# A nanobody against a Clostridiales flavodoxin

A phenylalanine in a loop of this flavodoxin, from a Clostridiales bacterium, offers its aromatic ring to all three CDRs of the starting nanobody (VHH). All structures and binding outcomes here come from computation, not experiment.

Target: MNVGIIIFSRTGNTLSVAEKVRDACLAQGHTAVIERISAENEDPNSKLPVRLKNAPDPVRFDAVIFGAPVQGFSLSPIVKAYLTQIPQITGKEVGCFVTQHFPKPWMGGKQAAKQMCSLCQSKGVVVAEIGIINWMNKSRKGQIDDVASMLSRIGG

Starting binder: QVQLVETGGGLVQPGGSLKLSCAASGSSFTFGYMGWYRQAPGKQRELVATMFFDGEIVSEDSVKGRFTISRDNAKNTVYLQMNSLKPEDTAVYYCNAASPALPGYEYWGQGTQVTVSS

In silico complex, binder last:
């Protein structure tokens, strides 16, 4: 399948996971590319409305994997803005993952995952599996490998 | 507007102590966490210690036993007592906070320099 891995990554953690996901998708025989979301202001202190600078079109892909960091106990506002403004994606294969800094899912990761699922549902898809990577967890490499393996089975 | 202001950095000899303070101004609410990160030249910013509103602490192994984090919620202030300082503790120390009351925002101070040198 033609897989789009669409992410926002401020510190590189989400990008590192996306690279592992891409490699796993390629190993499964998919075509896979990483596409970056960007905003005019990416300052986590800013309360200004999000204005996206680059917003990849998910319609171009057979399957889409969305990746986002947790920010302030919540899904990244930049990814929220992106998912809110994309067109309906009913009928596409969709996977998701979130990265959070702190070691336990209740420290923001579970909430961000729920928000991402709700936004995808509002766009016509049900996401059966969402990966959560805890960057400070000693099992981080295993979490990344498991999430990459799970998401590489998209469409299959 | 919330602003975080760090104080207490400086130059100390190895084995010395410093106490960092970070006060939040602009808005009164309880932060879900307040804590400290540090960044040495040419290195990535790393967590030092953070304290959640329920008192749970997350800290790096390299500072356990030497650094103690504490909060005064009435003052929206977090402290870092740094004892037995080593040259590898030299970095800019940044205050960091977030609140479930304002989801999606992380607040960062401008940083305070800590230098541990003979």
């Amino acid at each position: 399948m033609n897989v789009g891995i669409i992410i926002f990554s401020r510190t590189g953690n989400t990008l590192s996971v996306a690279e592992k996901v891409r490699d796993a998708c390629l190993a499964q025989g998919h075509t896979a590319v990483i596409e970056r979301i960007s905003a005019e202001n990416e300052d986590p202190n800013s309360k200004l409305p999000v204005r996206l600078k680059n917003a990849p079109d998910p319609v171009r892909f057979d399957a889409v994997i969305f990746g986002a960091p947790v920010q302030g106990f919540s899904l990244s506002p930049i990814v929220k803005a992106y998912l809110t403004q994309i067109p309906q994606i009913t009928g596409k294969e969709v996977g998701c993952f979130v990265t959070q800094h702190f070691p336990k899912p209740w420290m923001g990761g579970k909430q961000a995952a729920k928000q991402m699922c709700s936004l995808c549902q509002s766009k016509g898809v049900v996401v059966a599996e969402i990966g959560i990577i805890n960057w400070m967890n000693k099992s981080r490499k295993g979490q990344i490998d498991d999430v990459a393996s799970m998401l590489s089975r998209i469409g299959g | 507007q919330v602003q975080l202001v760090e104080t207490g950095g400086g130059l100390v000899q190895p084995g010395g102590s410093l106490k960092l303070s970070c006060a939040a101004s602009g808005s009164s609410f309880t932060f879900g966490y307040m804590g400290w990160y540090r960044q040495a030249p040419g290195k990535q910013r790393e967590l030092v210690a953070t304290m959640f509103f329920d008192g749970e602490i997350v800290s790096e192994d390299s500072v356990k036993g030497r650094f103690t984090i504490s909060r005064d919620n009435a003052k929206n202030t977090v402290y870092l007592q740094m004892n037995s300082l080593k040259p590898e503790d030299t970095a800019v120390y940044y205050c960091n906070a977030a609140s479930p009351a304002l989801p999606g925002y992380e607040y960062w101070g401008q940083g305070t320099q800590v230098t541990v040198s003979s």

Numbering is sequential along each chain, with no antibody scheme. The phenylalanine is target F73, in the Q71–S74 loop; the site also includes target P44–K47 and H101–M107. Every edit is in the binder, and each variant is compared with the parent, the best design up to that point.

## CDR3 along the target's F73 and P44 loops

P103T replaces a CDR3 proline that only grazes target G72 and S74. Compared with the parent, it is predicted to produce looser binding. The variant cannot be placed reliably on the target, so contacts offer no explanation.

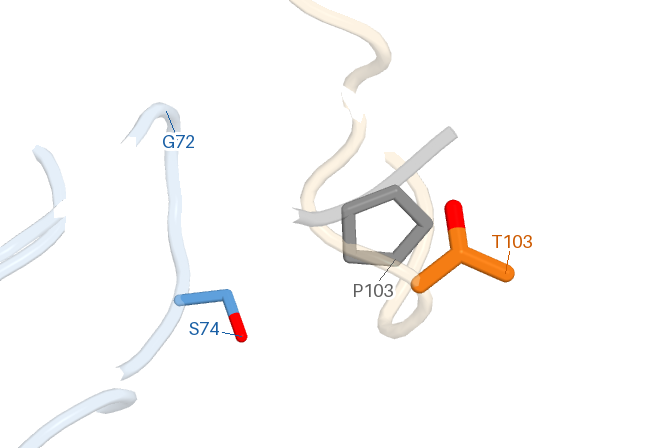
Binder edit P103T near target G72 and S74, with the old side chain gray, the new one orange and target residues blue. These views use one predicted model apiece and draw its polar contacts as dashes; the discussion ignores those that don't recur across predictions.

P100V changes a CDR3 proline resting against target F73. There is reason to expect weaker binding. Valine still touches the ring, so the cause is unclear; its branching next to the backbone may suit this loop poorly.

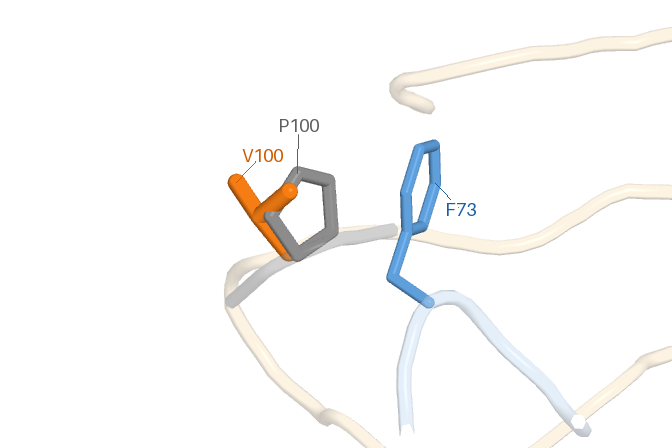
Binder edit P100V beside target F73.

E106D shortens a CDR3 glutamate that forms a salt bridge with target R10, lies against Q71 and hydrogen-bonds to the backbone of P44, N45 and G72. The edit is predicted to compromise affinity. No dependable pose emerges, but aspartate, with the same charge and one carbon fewer, may lack the reach for this network.

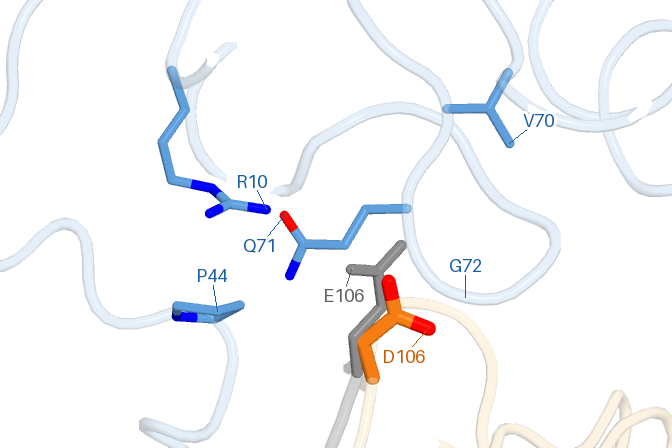
Binder edit E106D with target R10, P44, V70, Q71 and G72.

Y105L replaces a CDR3 tyrosine lying against target S46 and K47. It leaves the nanobody a stronger predicted binder, and this variant becomes the parent. Leucine keeps only the K47 contact. A smaller aliphatic side chain may fit more easily along the lysine's hydrocarbon stem.

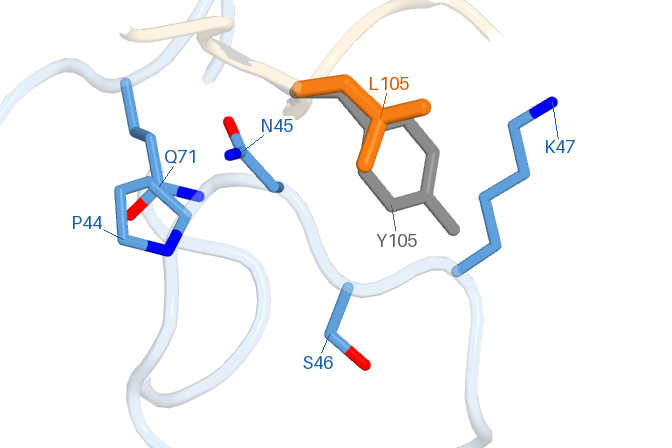
Binder edit Y105L with target P44–K47 and Q71.

V58Y, P100L, G104T and Y107N come together. In the parent, CDR2's V58 touches target P103, binder P100 meets F73, the G104 backbone hydrogen-bonds to Q71 and G72, and Y107 brushes N45 and K47. The variant is predicted to associate far less readily and has no reliable pose. Adding a side chain at the glycine could disturb its backbone bonds, though no edit can be singled out.

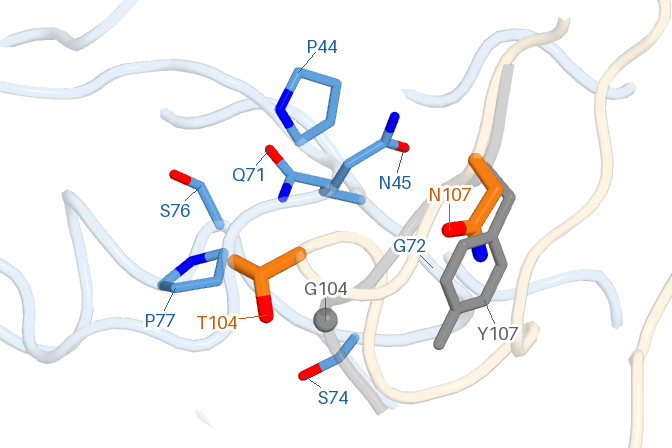
Binder edits G104T and Y107N, overlaid on the parent's pose, with target P44, N45, Q71, G72, S74, S76 and P77.

Y107R changes the CDR3 tyrosine that lightly touches target N45 and K47. Against the parent, it produces much looser predicted binding. Arginine lies against N45 and hydrogen-bonds to its backbone, but neighboring binder E106 loses its bonds to the backbone of target P44 and G72. In this version of the loop, the new contact seems to cost more than it brings.

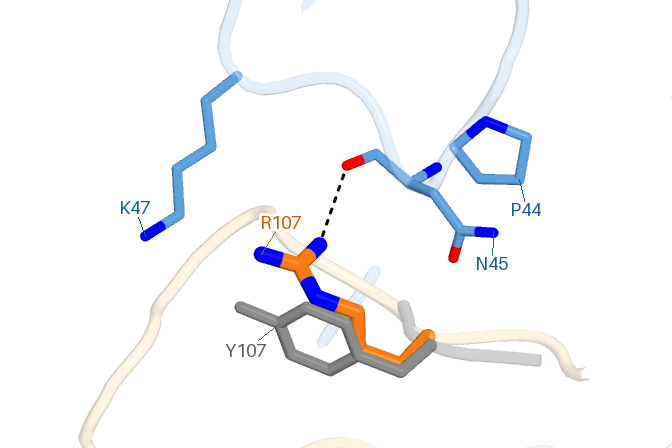
Binder edit Y107R with target P44, N45 and K47.

## CDR1 and CDR3 around target F73 and Q71

G32T adds a side chain to a CDR1 glycine that just reaches target F73. There is reason to expect much weaker binding. The pose is uncertain; threonine may crowd the ring or disfavor a backbone shape that glycine allows.

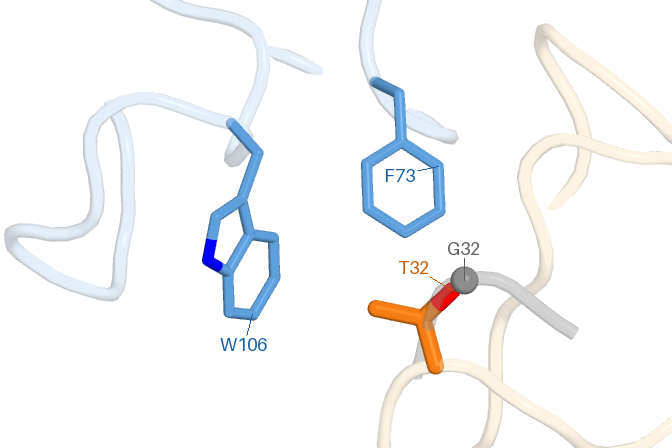
Binder edit G32T with target F73 and W106.

E106I removes the glutamate that pairs with target R10, touches P44 and Q71, and bonds to the backbone of P44 and G72. The edit is predicted to reduce affinity. Isoleucine keeps only the Q71 contact, while binder V58 gains one with target M136. Together with E106D, this suggests that both length and a polar tip matter here.

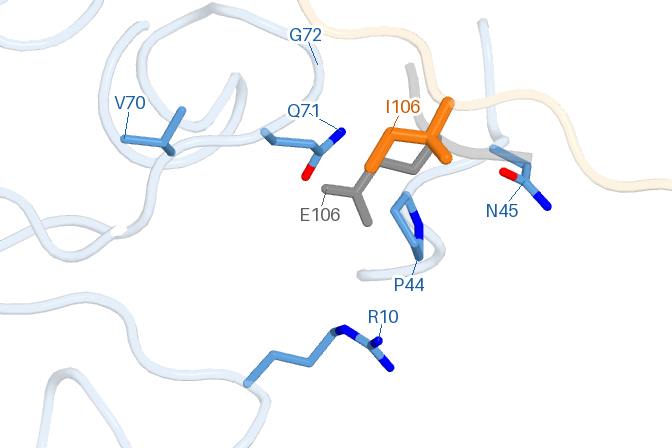
Binder edit E106I with target R10, P44, N45 and V70–G72.

S99R enlarges a CDR3 serine in marginal contact with target G72 and F73. It leaves the nanobody a far weaker predicted binder. No trustworthy pose results, though a long, charged side chain may simply have no room here.

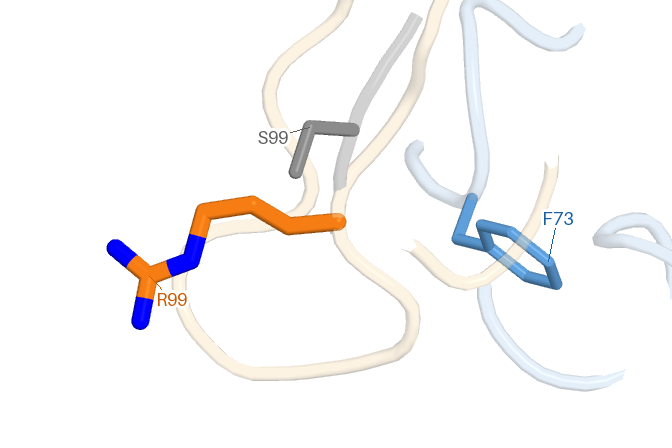
Binder edit S99R beside target F73.

## CDR2 and CDR3 across the target's F73 and F102 loops

G32R, T50G, G104T and L105K are combined. Beforehand, binder G32 skims target F73, T50 in CDR2 rests on target F102, the G104 backbone bonds to Q71 and G72, and L105 touches K47. The variant is expected to associate much less readily, and its placement is unresolved. Lost glycines, a lost contact with target F102 or a lysine facing K47 could each contribute.

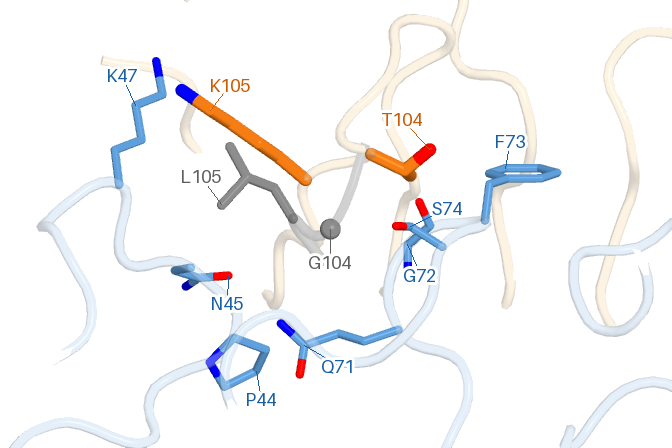
Binder edits G104T and L105K, overlaid on the parent's pose, with target P44, N45, K47 and Q71–S74.

P100R changes the proline against target F73. Compared with the parent, it produces roughly equivalent predicted binding and is not kept. Arginine also contacts F73, plausibly through its long stem or flat guanidinium group. Proline's rigidity therefore seems dispensable, although valine is a poorer substitute.

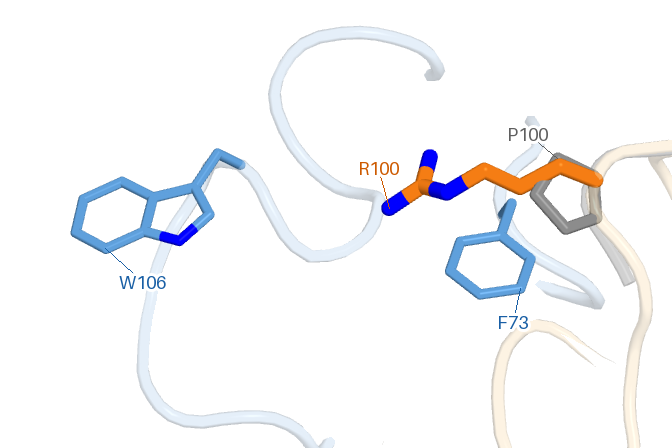
Binder edit P100R with target F73 and W106.

T50D, E56M, P103S and L105E form one variant. In the parent, T50 touches target F102, CDR2's E56 forms a salt bridge with target K104 and lies against M107, binder P103 grazes G72 and S74, and L105 meets K47. There is reason to expect far weaker binding. The pose is unreliable; a charge against target F102 and the loss of the salt bridge are possible causes, neither tested alone.

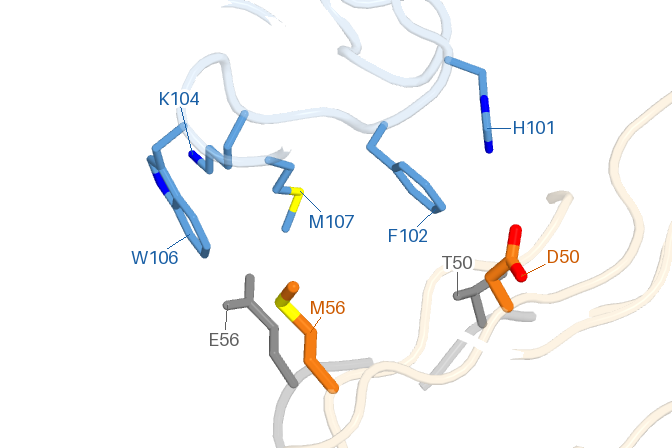
Binder edits E56M and T50D with target H101, F102, K104, W106 and M107.

P100R, L102R, P103N and Y107R all fall in CDR3. The old P100 rests on target F73, while the other three make glancing contacts: L102 with G72, binder P103 with G72 and S74, and Y107 with N45 and K47. The combination is predicted to boost affinity and becomes the parent.

Binder R100 keeps the F73 contact, N103 hydrogen-bonds to target K80, R107 bonds to the backbone of N45 and S46, and R102 has no lasting partner. Binder G104 loses its bonds to Q71 and G72, and L105 leaves K47. Meanwhile binder Y33 gains contact with G72, F53 with F73, and V58 with M136. The loop appears to settle differently, which may explain how the set accommodates Y107R, so costly alone. The gain cannot be assigned to one edit.

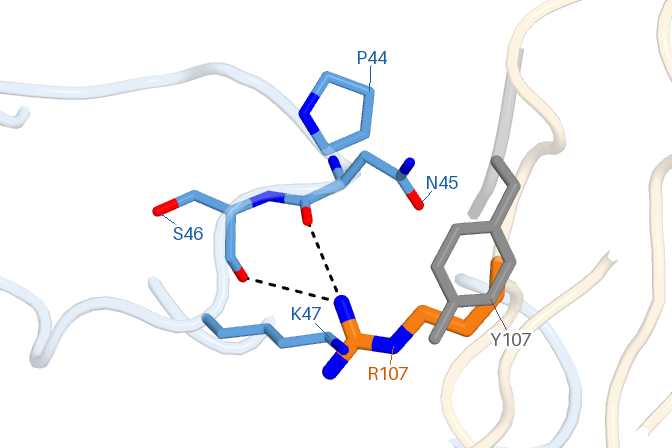
Binder edit Y107R, from the combined variant, with target P44–K47.

F53D replaces a CDR2 phenylalanine lying against target F73. It leaves the nanobody a stronger predicted binder and is carried forward. Aspartate makes no steady target contact, but the backbone of binder R100 now hydrogen-bonds to target Q111, and that of N103 to S74 and Q115. Binder R107 loses its bond to N45. The benefit is probably indirect, with removal of the ring letting CDR3 sit closer to the target helix bearing those glutamines.

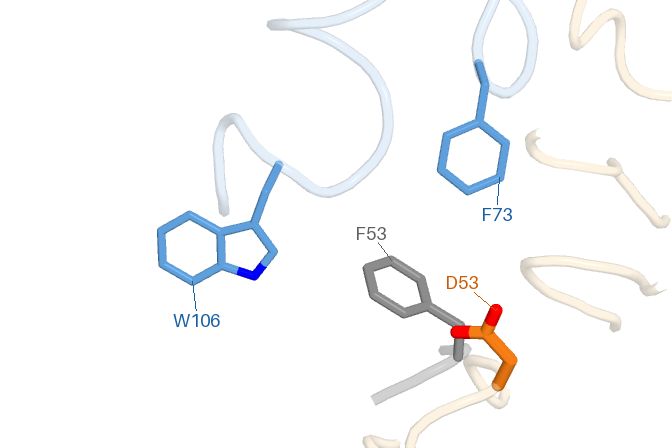
Binder edit F53D with target F73 and W106.

T50K lengthens the CDR2 threonine against target F102. The variant is predicted to associate far less readily. Lysine still touches that ring, but binder Y33 no longer does, and the backbone bonds from binder E106 to Q71 and from W108 to N45 disappear. A long, charged side chain here may push the surfaces out of alignment.

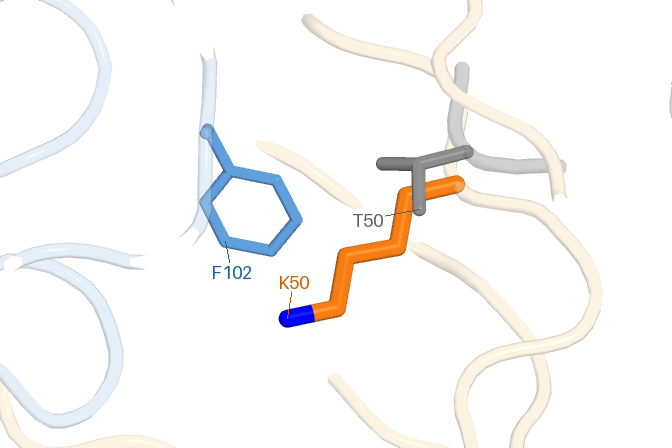
Binder edit T50K beside target F102.

Y33W, V58L, G104N and L105M span the three CDRs. In the parent, Y33 touches target G72, F73 and F102, and V58 meets target P103, M107 and M136. Binder G104 bonds backbone to backbone with F73, and L105 lies against Q71, S74 and P77. Together the edits produce much looser predicted binding.

Binder W33 loses G72, L58 trades both methionines for target F102, and M105 has no stable contact. Binder N104 bonds to S74 and touches P77, and Q1 and W108 pick up K47 and P44, but the backbone bonds of R100 and N103 are gone. The larger side chains may displace CDR3, though their separate effects are unknown.

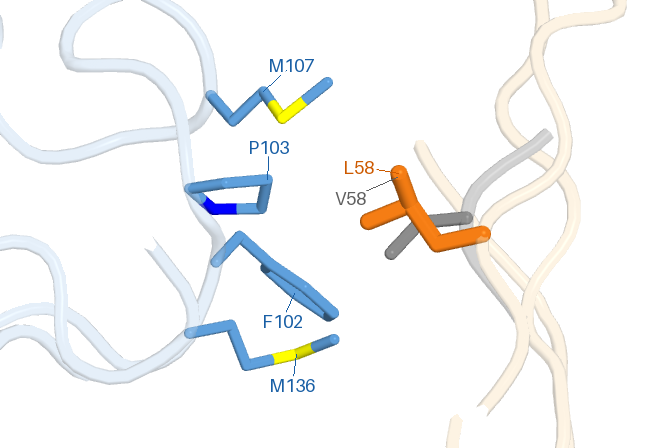
Binder edit V58L, from the combined variant, with target F102, P103, M107 and M136.

## The complete interface

The best design carries F53D, P100R, L102R, P103N, Y105L and Y107R. Its interface is modelled with confidence, and its predicted binding is far stronger than the starting nanobody's.

Final binder: QVQLVETGGGLVQPGGSLKLSCAASGSSFTFGYMGWYRQAPGKQRELVATMFDDGEIVSEDSVKGRFTISRDNAKNTVYLQMNSLKPEDTAVYYCNAASRARNGLERWGQGTQVTVSS

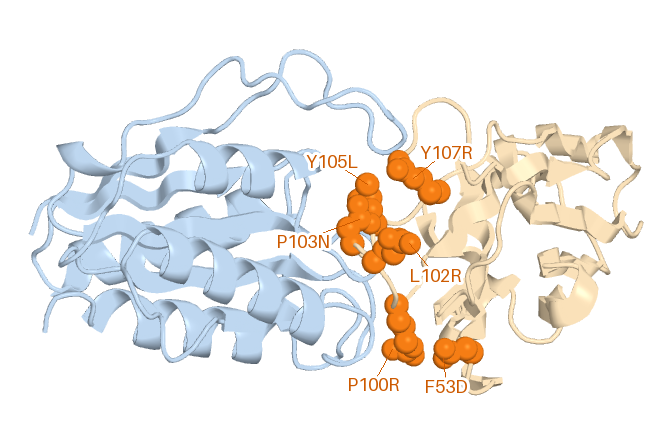
The final complex, with the target pale blue, the binder pale orange and side chains that differ from the start as orange spheres.

## What this target wants

The predictions favor close packing around target F73 and F102, with binder Y33 spanning both rings. Small A98 and proline or arginine at binder position 100 meet F73. Compact T50 and aromatic F52 meet target F102, while V58 covers target P103, M107 and M136. Framework Y37 and L47 add contacts with target H101 and M136.

In CDR3, they favor leucine at 105, finally against target Q71, S74 and P77, and glutamate at 106 over the aspartate or isoleucine tried in earlier parents. Backbone hydrogen bonds run from binder R100, N103, G104, E106 and framework W108, and leaving room for them seems worth more than an extra ring on F73, so aspartate is preferred to phenylalanine at 53.

The predictions disfavor threonine at binder 32 or 103, arginine at 99, valine at 100 and lysine at 50. Glycine is the cautious choice at binder 104, although its replacements are tested only in groups. Arginine at 107 is supported only alongside the accompanying CDR3 edits.